The target is the LysR substrate-binding domain-containing protein from unclassified Sphingobacterium, and the binder is an antibody Fv with a heavy and a light chain.

Target sequence: MENGKLDLGIMRAPIYSNELLTTPLFEDPMVIVGPSQVEFNSINFFNESFISFNQKYASEYHRLVINTCNRMGFEPKIVHQSNSMSSILELVAQGLGLAVVPYSTIKQYPHLNLKIMKLEIMDSKTEVILVSNIKSKNSALGEFIACIQKEYIDFNAS

Starting design, each chain numbered sequentially from its first residue: VH: QVQLQESGPGLVKPSETLSLTCAVSGYSISDFYILGWIRQPPGKGLEWIGSIYSDGSTNYNPSLKSRVTISVDTSKNQFSLKLSSVTAADTAVYYCAGNGPGRVGLYNWGQGTLVTVSS VL: QSVLTQPPSVSAAPGQKVTISCSGSSSNLDKYAFSWYQQLPGTAPKRLIYDSKRRSSGIPDRFSGSKSGTSATLGITGLQTGDEADYYCGTLENPRSWVFGGGTKLEIK

A model of the two together, with the target as the first chain:
Amino acid sequence: MENGKLDLGIMRAPIYSNELLTTPLFEDPMVIVGPSQVEFNSINFFNESFISFNQKYASEYHRLVINTCNRMGFEPKIVHQSNSMSSILELVAQGLGLAVVPYSTIKQYPHLNLKIMKLEIMDSKTEVILVSNIKSKNSALGEFIACIQKEYIDFNAS
Amino acid sequence: QVQLQESGPGLVKPSETLSLTCAVSGYSISDFYILGWIRQPPGKGLEWIGSIYSDGSTNYNPSLKSRVTISVDTSKNQFSLKLSSVTAADTAVYYCAGNGPGRVGLYNWGQGTLVTVSS
Amino acid sequence: QSVLTQPPSVSAAPGQKVTISCSGSSSNLDKYAFSWYQQLPGTAPKRLIYDSKRRSSGIPDRFSGSKSGTSATLGITGLQTGDEADYYCGTLENPRSWVFGGGTKLEIK
């Protein structure tokens, strides 16, 4: 049995496997994003259109979005469901609606002019984790994980 | 510092309209997300009367909604409550309250004003 | 029914712990976050807890909140005489309609 595959991966929690170790990188709070000209203090979220992931493909994320909105005191009117974050954010930038997304995802699309509203509910978030093989004997893996943790902390702190 | 202050007549006759104003200082009313009115009859609990959102839409307590009007005057940095056809049961301390966007619940409260309905 | 039910009163000695329950009867209440308000005698309510478990700025960590289904609990530890007040829970009854519990008087004996 060849074990030449990668020793390490990065993903969003949760996962279950007794063959994998998880090392937390950071927690990524949910925010509301709108087009650059939106005035969040001049709208009523019950009346706004929201763009989200397809419920059938990302049901846990969809539930997180719905729960976030409910905890903020409204039920979102989801008018479009997409299978990619880039499509969601592009539609938001074009003025077709608002979206609830992890804060860090916006940094991946710097060419989009978006406006962000941070939320009081800090525990509405995704967790990004390092996943490694529990059986890995690579002695450099621990130092590599520490380096990745530092790079992700520095990048997301900016 | 954000401050909300209720004002209006302390005594209203039965069948007339109770009219209150909430003045906002230290914050532009155009920056709020939700503003509301809550009342408390003497010795009793809190009762939500209604709210107005930043887009001008309103929600009213169903038990009161036929008698309630809430409106905003951004030029005066104020919002108001009108409660028509009052009875003695409408005697209460009336509070205004509100929040900006991204906040949860009713964070900022006025000090309250007692309105007595009596002939 | 959509009413929030609180005990009318609770009491405890200084330094002790108390919990105040808020029981909701509507299934819609499992969707929405609870807030808790403290009303000292002769004053306006002050928000203690929002999002069911988050303390407002300046509220000591001896105040805590939790939610289970359609019910919420306020916990107060290290009771002080200044904690003697009425306590209200509040939440959305439905997407556009707010509701408060009947209130609980905390007596420090």

The structures and the binding effects described here all come from computation; none of them has been measured.

The first variant carries one mutation in CDR-H2 of the heavy chain, S54Q. In the parent, heavy Ser54 is a small polar residue whose side chain hydrogen-bonds to the backbone of target Asn41 and Ile43 and which also rests against target Ser42. The mutation is predicted to be strongly deleterious, and the parent stays as it was. The model finds no reliable placement for Gln54, so no new contacts can be read. A likely reason is size: Gln is also polar, but it is longer than Ser and may not fit where Ser54 sits close to the target.

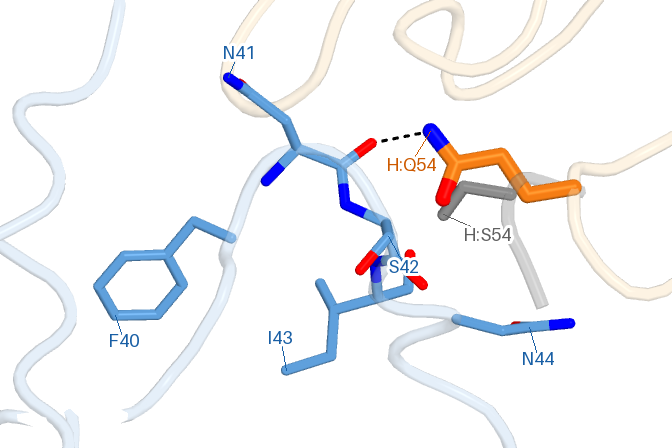
Close-up of heavy S54Q, with the old side chain in gray, the new one in orange and target residues Phe40, Asn41, Ser42, Ile43 and Asn44 in blue. The close-ups each come from a single predicted structure, whose polar contacts are dashed; only those that persist from model to model count as bonds in the text.

The next variant moves to the light-chain framework with Y50V. Light Tyr50 lies against target Glu120, an acidic residue. This variant ranks far higher than the parent in the predictions, so Val50 is carried forward. Val50 still touches Glu120, and there are small rearrangements elsewhere: heavy Asp55 gains a hydrogen bond to target Asn44, while heavy Tyr53 lets go of that same residue. Val is much smaller than Tyr, so relief of crowding is possible, but the contacts do not really explain so large a gain.

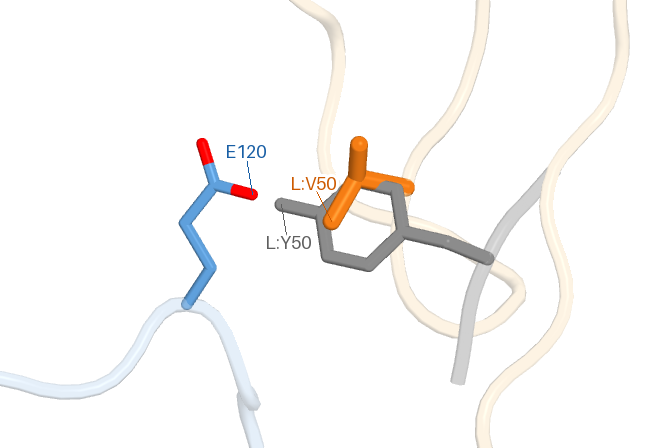
Close-up of light Y50V beside target residue Glu120.

P101V comes next, in CDR-H3 of the heavy chain. Heavy Pro101 packs against target Phe40, Asn41 and Met117, a mostly hydrophobic patch. The mutation is predicted to be neutral, and Pro101 stays in the parent. Val101 keeps all three contacts and adds target Phe45. Both side chains are compact and nonpolar, which probably explains why the exchange makes so little difference.

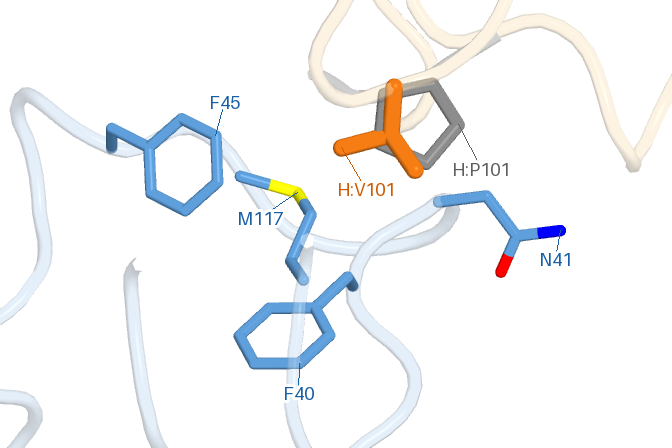
Close-up of heavy P101V with target residues Phe40, Asn41, Phe45 and Met117.

Two mutations are then made together: heavy D55Y in CDR-H2 and light V50K in the framework. Heavy Asp55 hydrogen-bonds to target Asn44 and Asn47 and packs on Asn44, while light Val50 rests on Glu120. The pair is predicted to stabilize the complex, and both Tyr55 and Lys50 join the parent. Tyr55 gives up the hydrogen bonds of Asp55 but spreads over target Ser42, Ile43 and Asn44; Lys50 stays against Glu120. Heavy Tyr33 now hydrogen-bonds through its side chain to the backbone of Ile43, though heavy Ser54 loses its own bond there. The broader aromatic surface of Tyr55 may help, as may a positive charge near Glu120, but the two effects cannot be separated.

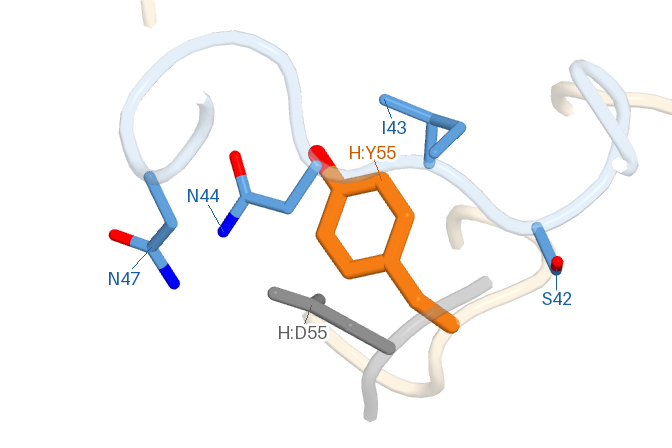
Close-up of heavy D55Y with target residues Ser42, Ile43, Asn44 and Asn47.

Another pair follows, heavy Y33F in CDR-H1 and light Y32W in CDR-L1. Heavy Tyr33 packs on target Asn41 and Phe45 and makes the side-chain hydrogen bond to the backbone of Ile43; light Tyr32 packs on target Gly73. Together the mutations rank far lower, and neither is kept. Phe33 still packs on Asn41 and Phe45 but, having no hydroxyl, loses the bond to Ile43. Trp32 holds Gly73 and adds Asn70. The lost hydroxyl is a plausible cause, although the larger Trp ring could equally be at fault.

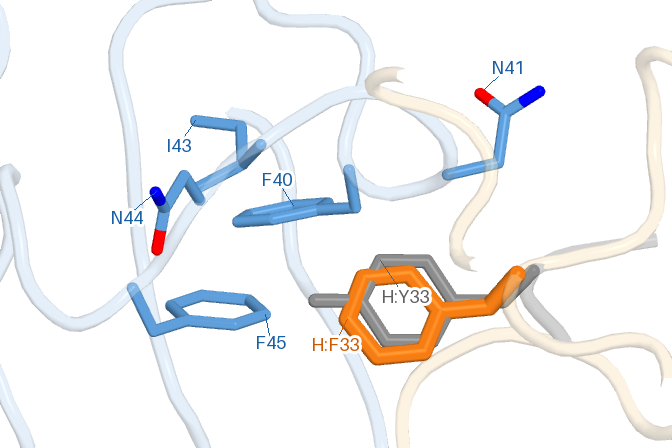
Close-up of heavy Y33F with target residues Phe40, Asn41, Ile43, Asn44 and Phe45.

Heavy position 33 is then changed alone, with Y33G. The parent's Tyr33 has the same contacts as before: packing on Asn41 and Phe45, and the side-chain bond to the backbone of Ile43. The variant is predicted to destabilize the complex severely, and Tyr33 remains. Gly33 keeps only a marginal touch on Asn41. With no side chain, it can supply neither the ring nor the hydroxyl, which fits the size of the loss.

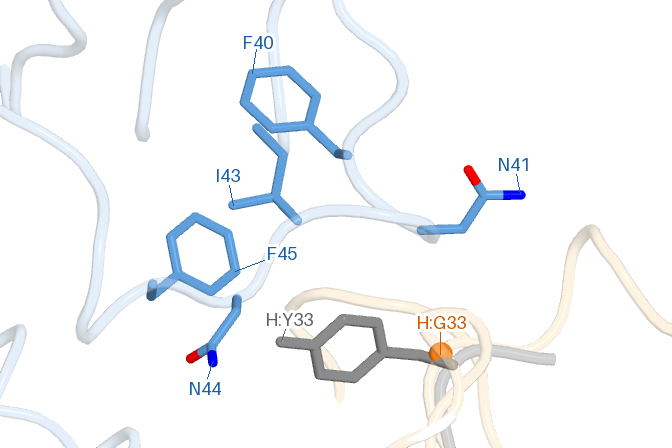
Close-up of heavy Y33G with target residues Phe40, Asn41, Ile43, Asn44 and Phe45.

A triple variant combines heavy Y33F, heavy Y55D and light E93D. Heavy Tyr33 makes the contacts just described, heavy Tyr55 packs on Ser42, Ile43 and Asn44, and light Glu93, in CDR-L3, has no steady contact with the target. The combination is predicted to be strongly deleterious, and the parent is unchanged. Phe33 now packs only on Phe45, Asp55 only on Asn44, and Asp93 touches nothing steadily. Less aromatic and hydroxyl contact from the heavy chain is the likeliest explanation, but the variant cannot divide the blame.

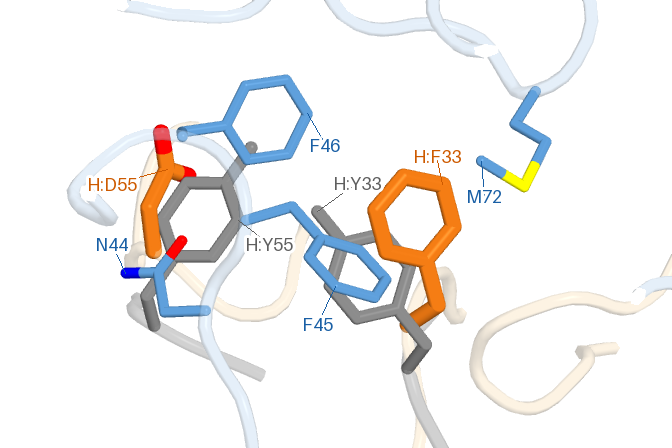
Close-up of heavy Y33F and Y55D, the old binder laid onto the new pose, with target residues Asn44, Phe45, Phe46 and Met72.

In CDR-L1, light Y32A is tested by itself. The ring of light Tyr32 packs on target Gly73. Without it, the variant ranks far lower, and Tyr32 stays. Ala32 only grazes target Arg71, and contacts made by other residues disappear as well, including the backbone-to-backbone hydrogen bond between light Ala33 and Arg71. Ala is probably too small to fill the space the Tyr ring occupies.

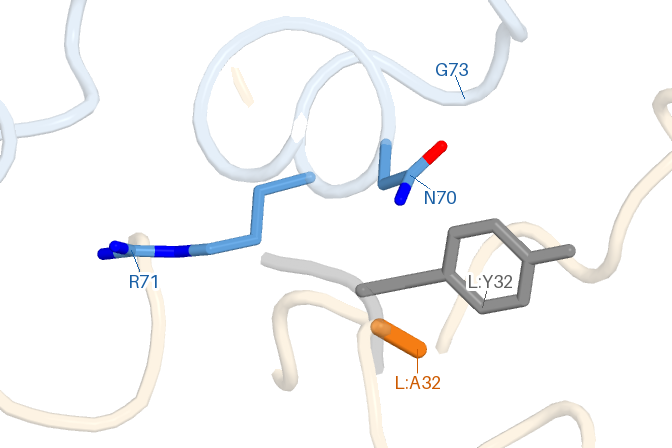
Close-up of light Y32A with target residues Asn70, Arg71 and Gly73.

Its neighbor is mutated next, with light A33Q. Light Ala33 is joined to target Arg71 by a hydrogen bond between the two backbones, so its side chain plays no part in that bond. The mutation is predicted to be highly deleterious, and Ala33 is retained. No dependable pose emerges for Gln33. A long polar side chain may be too bulky where the two backbones come this close.

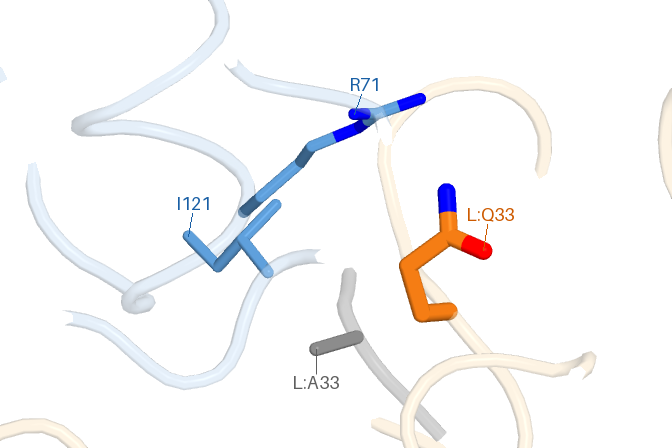
Close-up of light A33Q with target residues Arg71 and Ile121.

The following variant has three mutations: heavy G102F in CDR-H3, with light K53R and light R54S in CDR-L2. Heavy Gly102 pairs backbone to backbone with target Glu120, light Lys53 has no steady contact in this parent, and light Arg54 packs on target Met122. The set ranks far lower, and none of it is carried forward. Phe102 retains the backbone bond and adds packing on Met117, Arg53 forms a salt bridge with target Asp123, and Ser54 still reaches Met122. Elsewhere, heavy Ser30 loses its backbone hydrogen bond to Asn41. The bulk of Phe in place of Gly is a reasonable suspect, but not an isolated one.

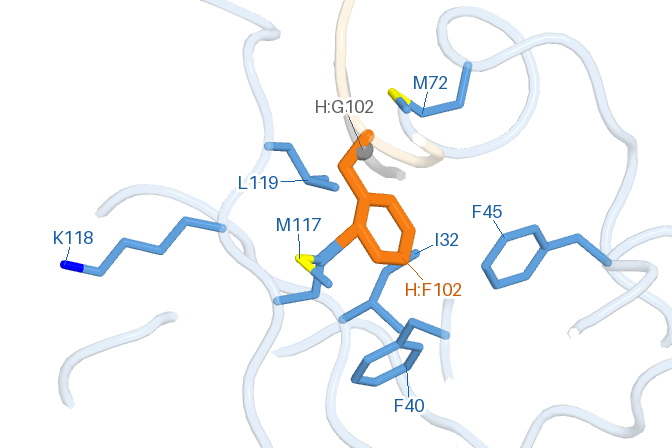
Close-up of heavy G102F with target residues Ile32, Phe40, Phe45, Met72, Met117, Lys118 and Leu119.

Three heavy-chain mutations come next: D31Q in CDR-H1, S54Y in CDR-H2 and P101N in CDR-H3. Asp31 lies at the edge of Asn41, Ser54 hydrogen-bonds through its side chain to the backbone of Asn41, and Pro101 packs on Phe40, Asn41 and Met117. Their combination is predicted to destabilize the complex greatly, and the parent stands. None of the three new residues can be placed with confidence. Tyr is far larger than Ser, and Asn puts a polar group against a hydrophobic patch; either could contribute.

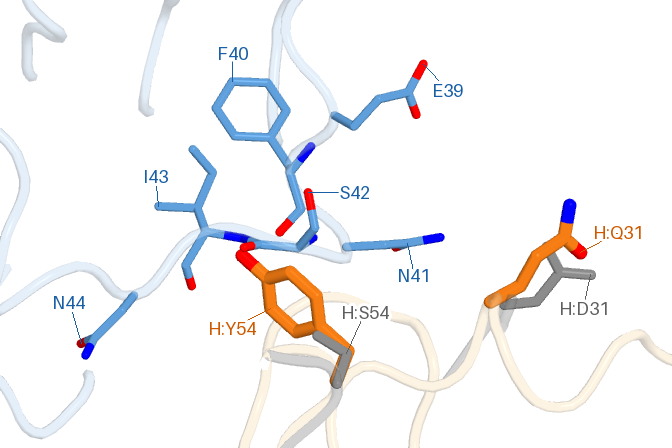
Close-up of heavy S54Y and D31Q, the variant laid onto the earlier design's pose, with target residues Glu39, Phe40, Asn41, Ser42, Ile43 and Asn44.

Heavy Y55Q, heavy P101E and light Y32W are then combined. Tyr55 packs on Ser42, Ile43 and Asn44, Pro101 on Phe40, Asn41 and Met117, and light Tyr32 on Gly73. This variant also ranks far lower, and the parent keeps all three original residues. Again the model offers no trustworthy arrangement. A charged Glu facing Phe40 and Met117 looks unfavorable, though its share of the effect is unknown.

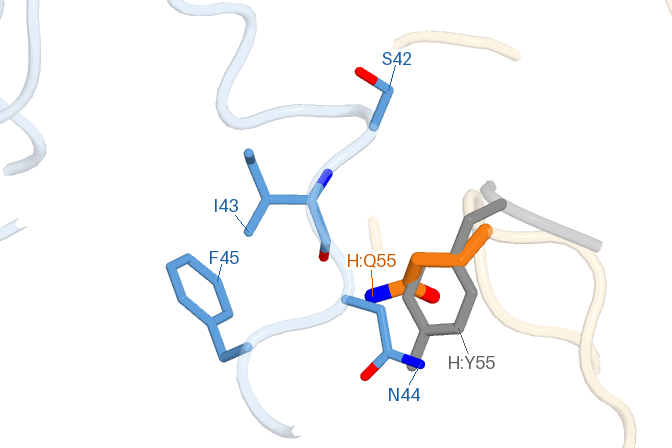
Close-up of heavy Y55Q, the variant laid onto the earlier design's pose, with target residues Ser42, Ile43, Asn44 and Phe45.

The next three mutations are conservative: heavy S30T in CDR-H1, Y53F in CDR-H2 and P101V in CDR-H3. Ser30 forms a backbone hydrogen bond to Asn41, Tyr53 has no steady target contact in this parent, and Pro101 packs as before. The set is predicted to be beneficial, and Thr30, Phe53 and Val101 all enter the parent. Thr30 preserves the backbone bond, Phe53 remains without steady contact, and Val101 adds Phe45 to its hydrophobic neighbors. Heavy Phe32 and Tyr33 also gain backbone hydrogen bonds to Asn41. Those bonds may account for the gain, but it cannot be assigned to any one mutation, and P101V alone was neutral in an earlier parent.

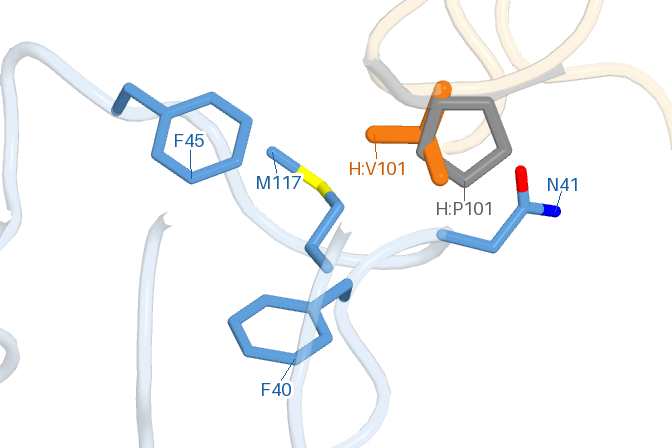
Close-up of heavy P101V with target residues Phe40, Asn41, Phe45 and Met117.

Heavy F32Y in CDR-H1 is paired with heavy Y55W in CDR-H2. Phe32 hydrogen-bonds through its backbone to Asn41, and Tyr55 packs on Ile43 and Asn44. The variant ranks lower, by a plain rather than a large margin, so Phe32 and Tyr55 stay. Trp55 keeps both contacts and gains target Phe46, yet Tyr32 has no steady contact, and the hydrogen bonds from Thr30 and Tyr33 to the Asn41 and Ile43 region are lost. Those losses probably outweigh the extra aromatic packing.

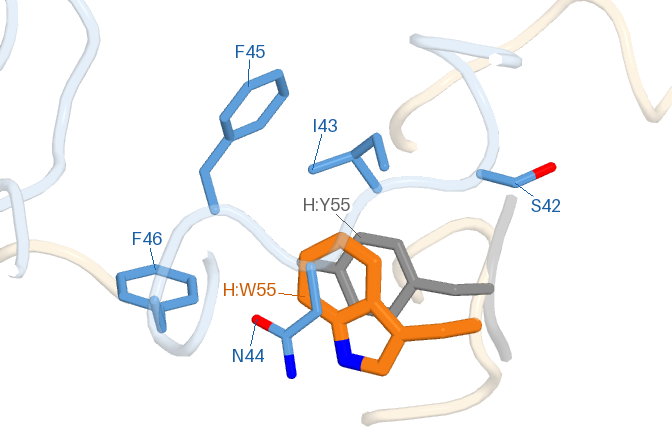
Close-up of heavy Y55W with target residues Ser42, Ile43, Asn44, Phe45 and Phe46.

Heavy Y33G and heavy S54Y are now tried together. Tyr33 bonds through its backbone to Asn41 and through its side chain to the backbone of Ile43, and packs on Asn41 and Phe45; Ser54 bonds to the backbone of Asn41. The double variant is predicted to be severely deleterious, and the parent is kept. Neither new residue has a reliable position. One mutation removes a ring and the other adds one where a small residue sat, and both changes in size are likely to hurt.

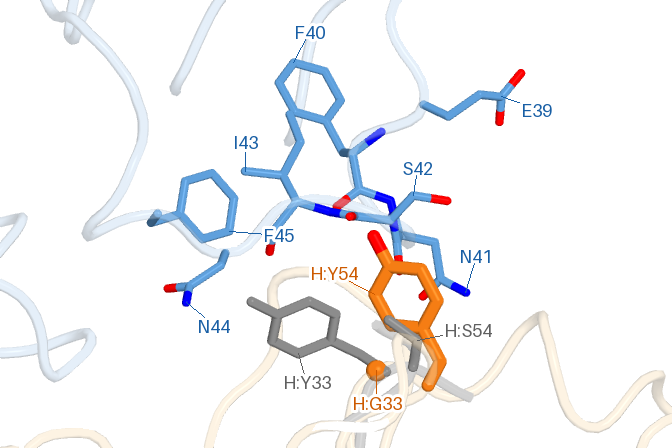
Close-up of heavy S54Y and Y33G, the variant laid onto the earlier design's pose, with target residues Glu39, Phe40, Asn41, Ser42, Ile43, Asn44 and Phe45.

The last variant joins heavy T30N, F32N and Y55H. Thr30 and Phe32 each hydrogen-bond to Asn41 through their backbones, and Tyr55 packs on Ile43 and Asn44. It ranks far lower, leaving the parent intact, and the new residues cannot be placed confidently. Replacing two aromatic residues with smaller, more polar ones may weaken this side of the interface, but the three effects remain entangled.

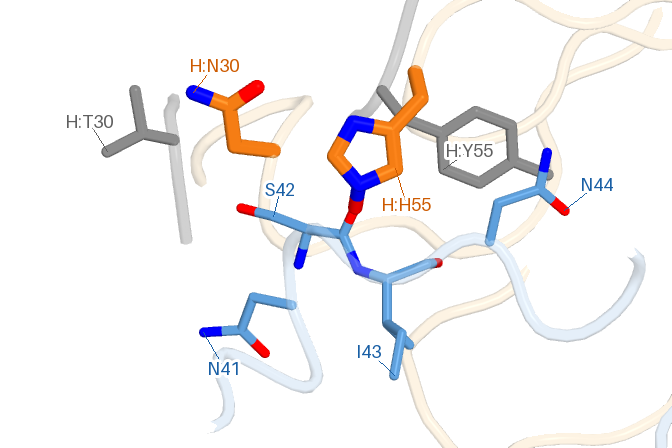
Close-up of heavy Y55H and T30N with target residues Asn41, Ser42, Ile43 and Asn44.

The best design is therefore the parent that holds heavy Thr30, Phe53, Tyr55 and Val101 with light Lys50. It ranks far higher than the starting design, and its modelled interface is confident.

Final design: VH: QVQLQESGPGLVKPSETLSLTCAVSGYSITDFYILGWIRQPPGKGLEWIGSIFSYGSTNYNPSLKSRVTISVDTSKNQFSLKLSSVTAADTAVYYCAGNGVGRVGLYNWGQGTLVTVSS VL: QSVLTQPPSVSAAPGQKVTISCSGSSSNLDKYAFSWYQQLPGTAPKRLIKDSKRRSSGIPDRFSGSKSGTSATLGITGLQTGDEADYYCGTLENPRSWVFGGGTKLEIK

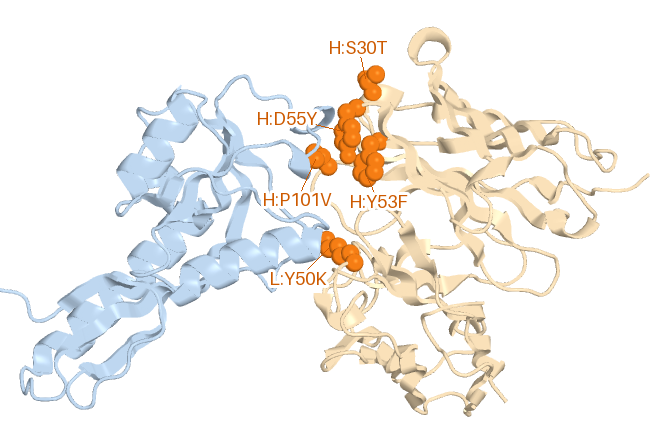
The whole final complex, with the target in pale blue, the binder in pale orange and the side chains that differ from the start as orange spheres.

For this target, the predictions favor a heavy chain that meets the Asn41 to Phe45 stretch with a few well-matched residues. Position 33 wants Tyr: Gly alone is very costly, and Phe fares badly in both combinations that include it. Position 54 wants something small and polar; Gln alone fails, and Tyr appears only in failing combinations. Position 55 seems to suit Tyr, with Asp, Gln, His and Trp all in lower-ranked company, though never tested alone. Position 101 accepts compact nonpolar Pro or Val, while Asn and Glu are doubtful. Gly102 is best left alone, on evidence that is also combined.

On the light chain, position 32 needs a ring, and Tyr is the safer choice because Trp appears only in failing combinations. Position 33 should stay small, like Ala. At position 50, Val is clearly preferred to Tyr, and Lys is acceptable alongside heavy Tyr55.

Charge should complement the target. In the final model, heavy Arg103 and light Arg47 pair with Glu120, light Lys31 with Glu75, light Asp51 with Arg71, and light Lys53 with Asp123. Most of these pairs were never mutated, so their importance is inferred from contacts alone. Light Asp51 also lies near Asp123, and light Lys67 near Arg71, so adding more like charge there is best avoided.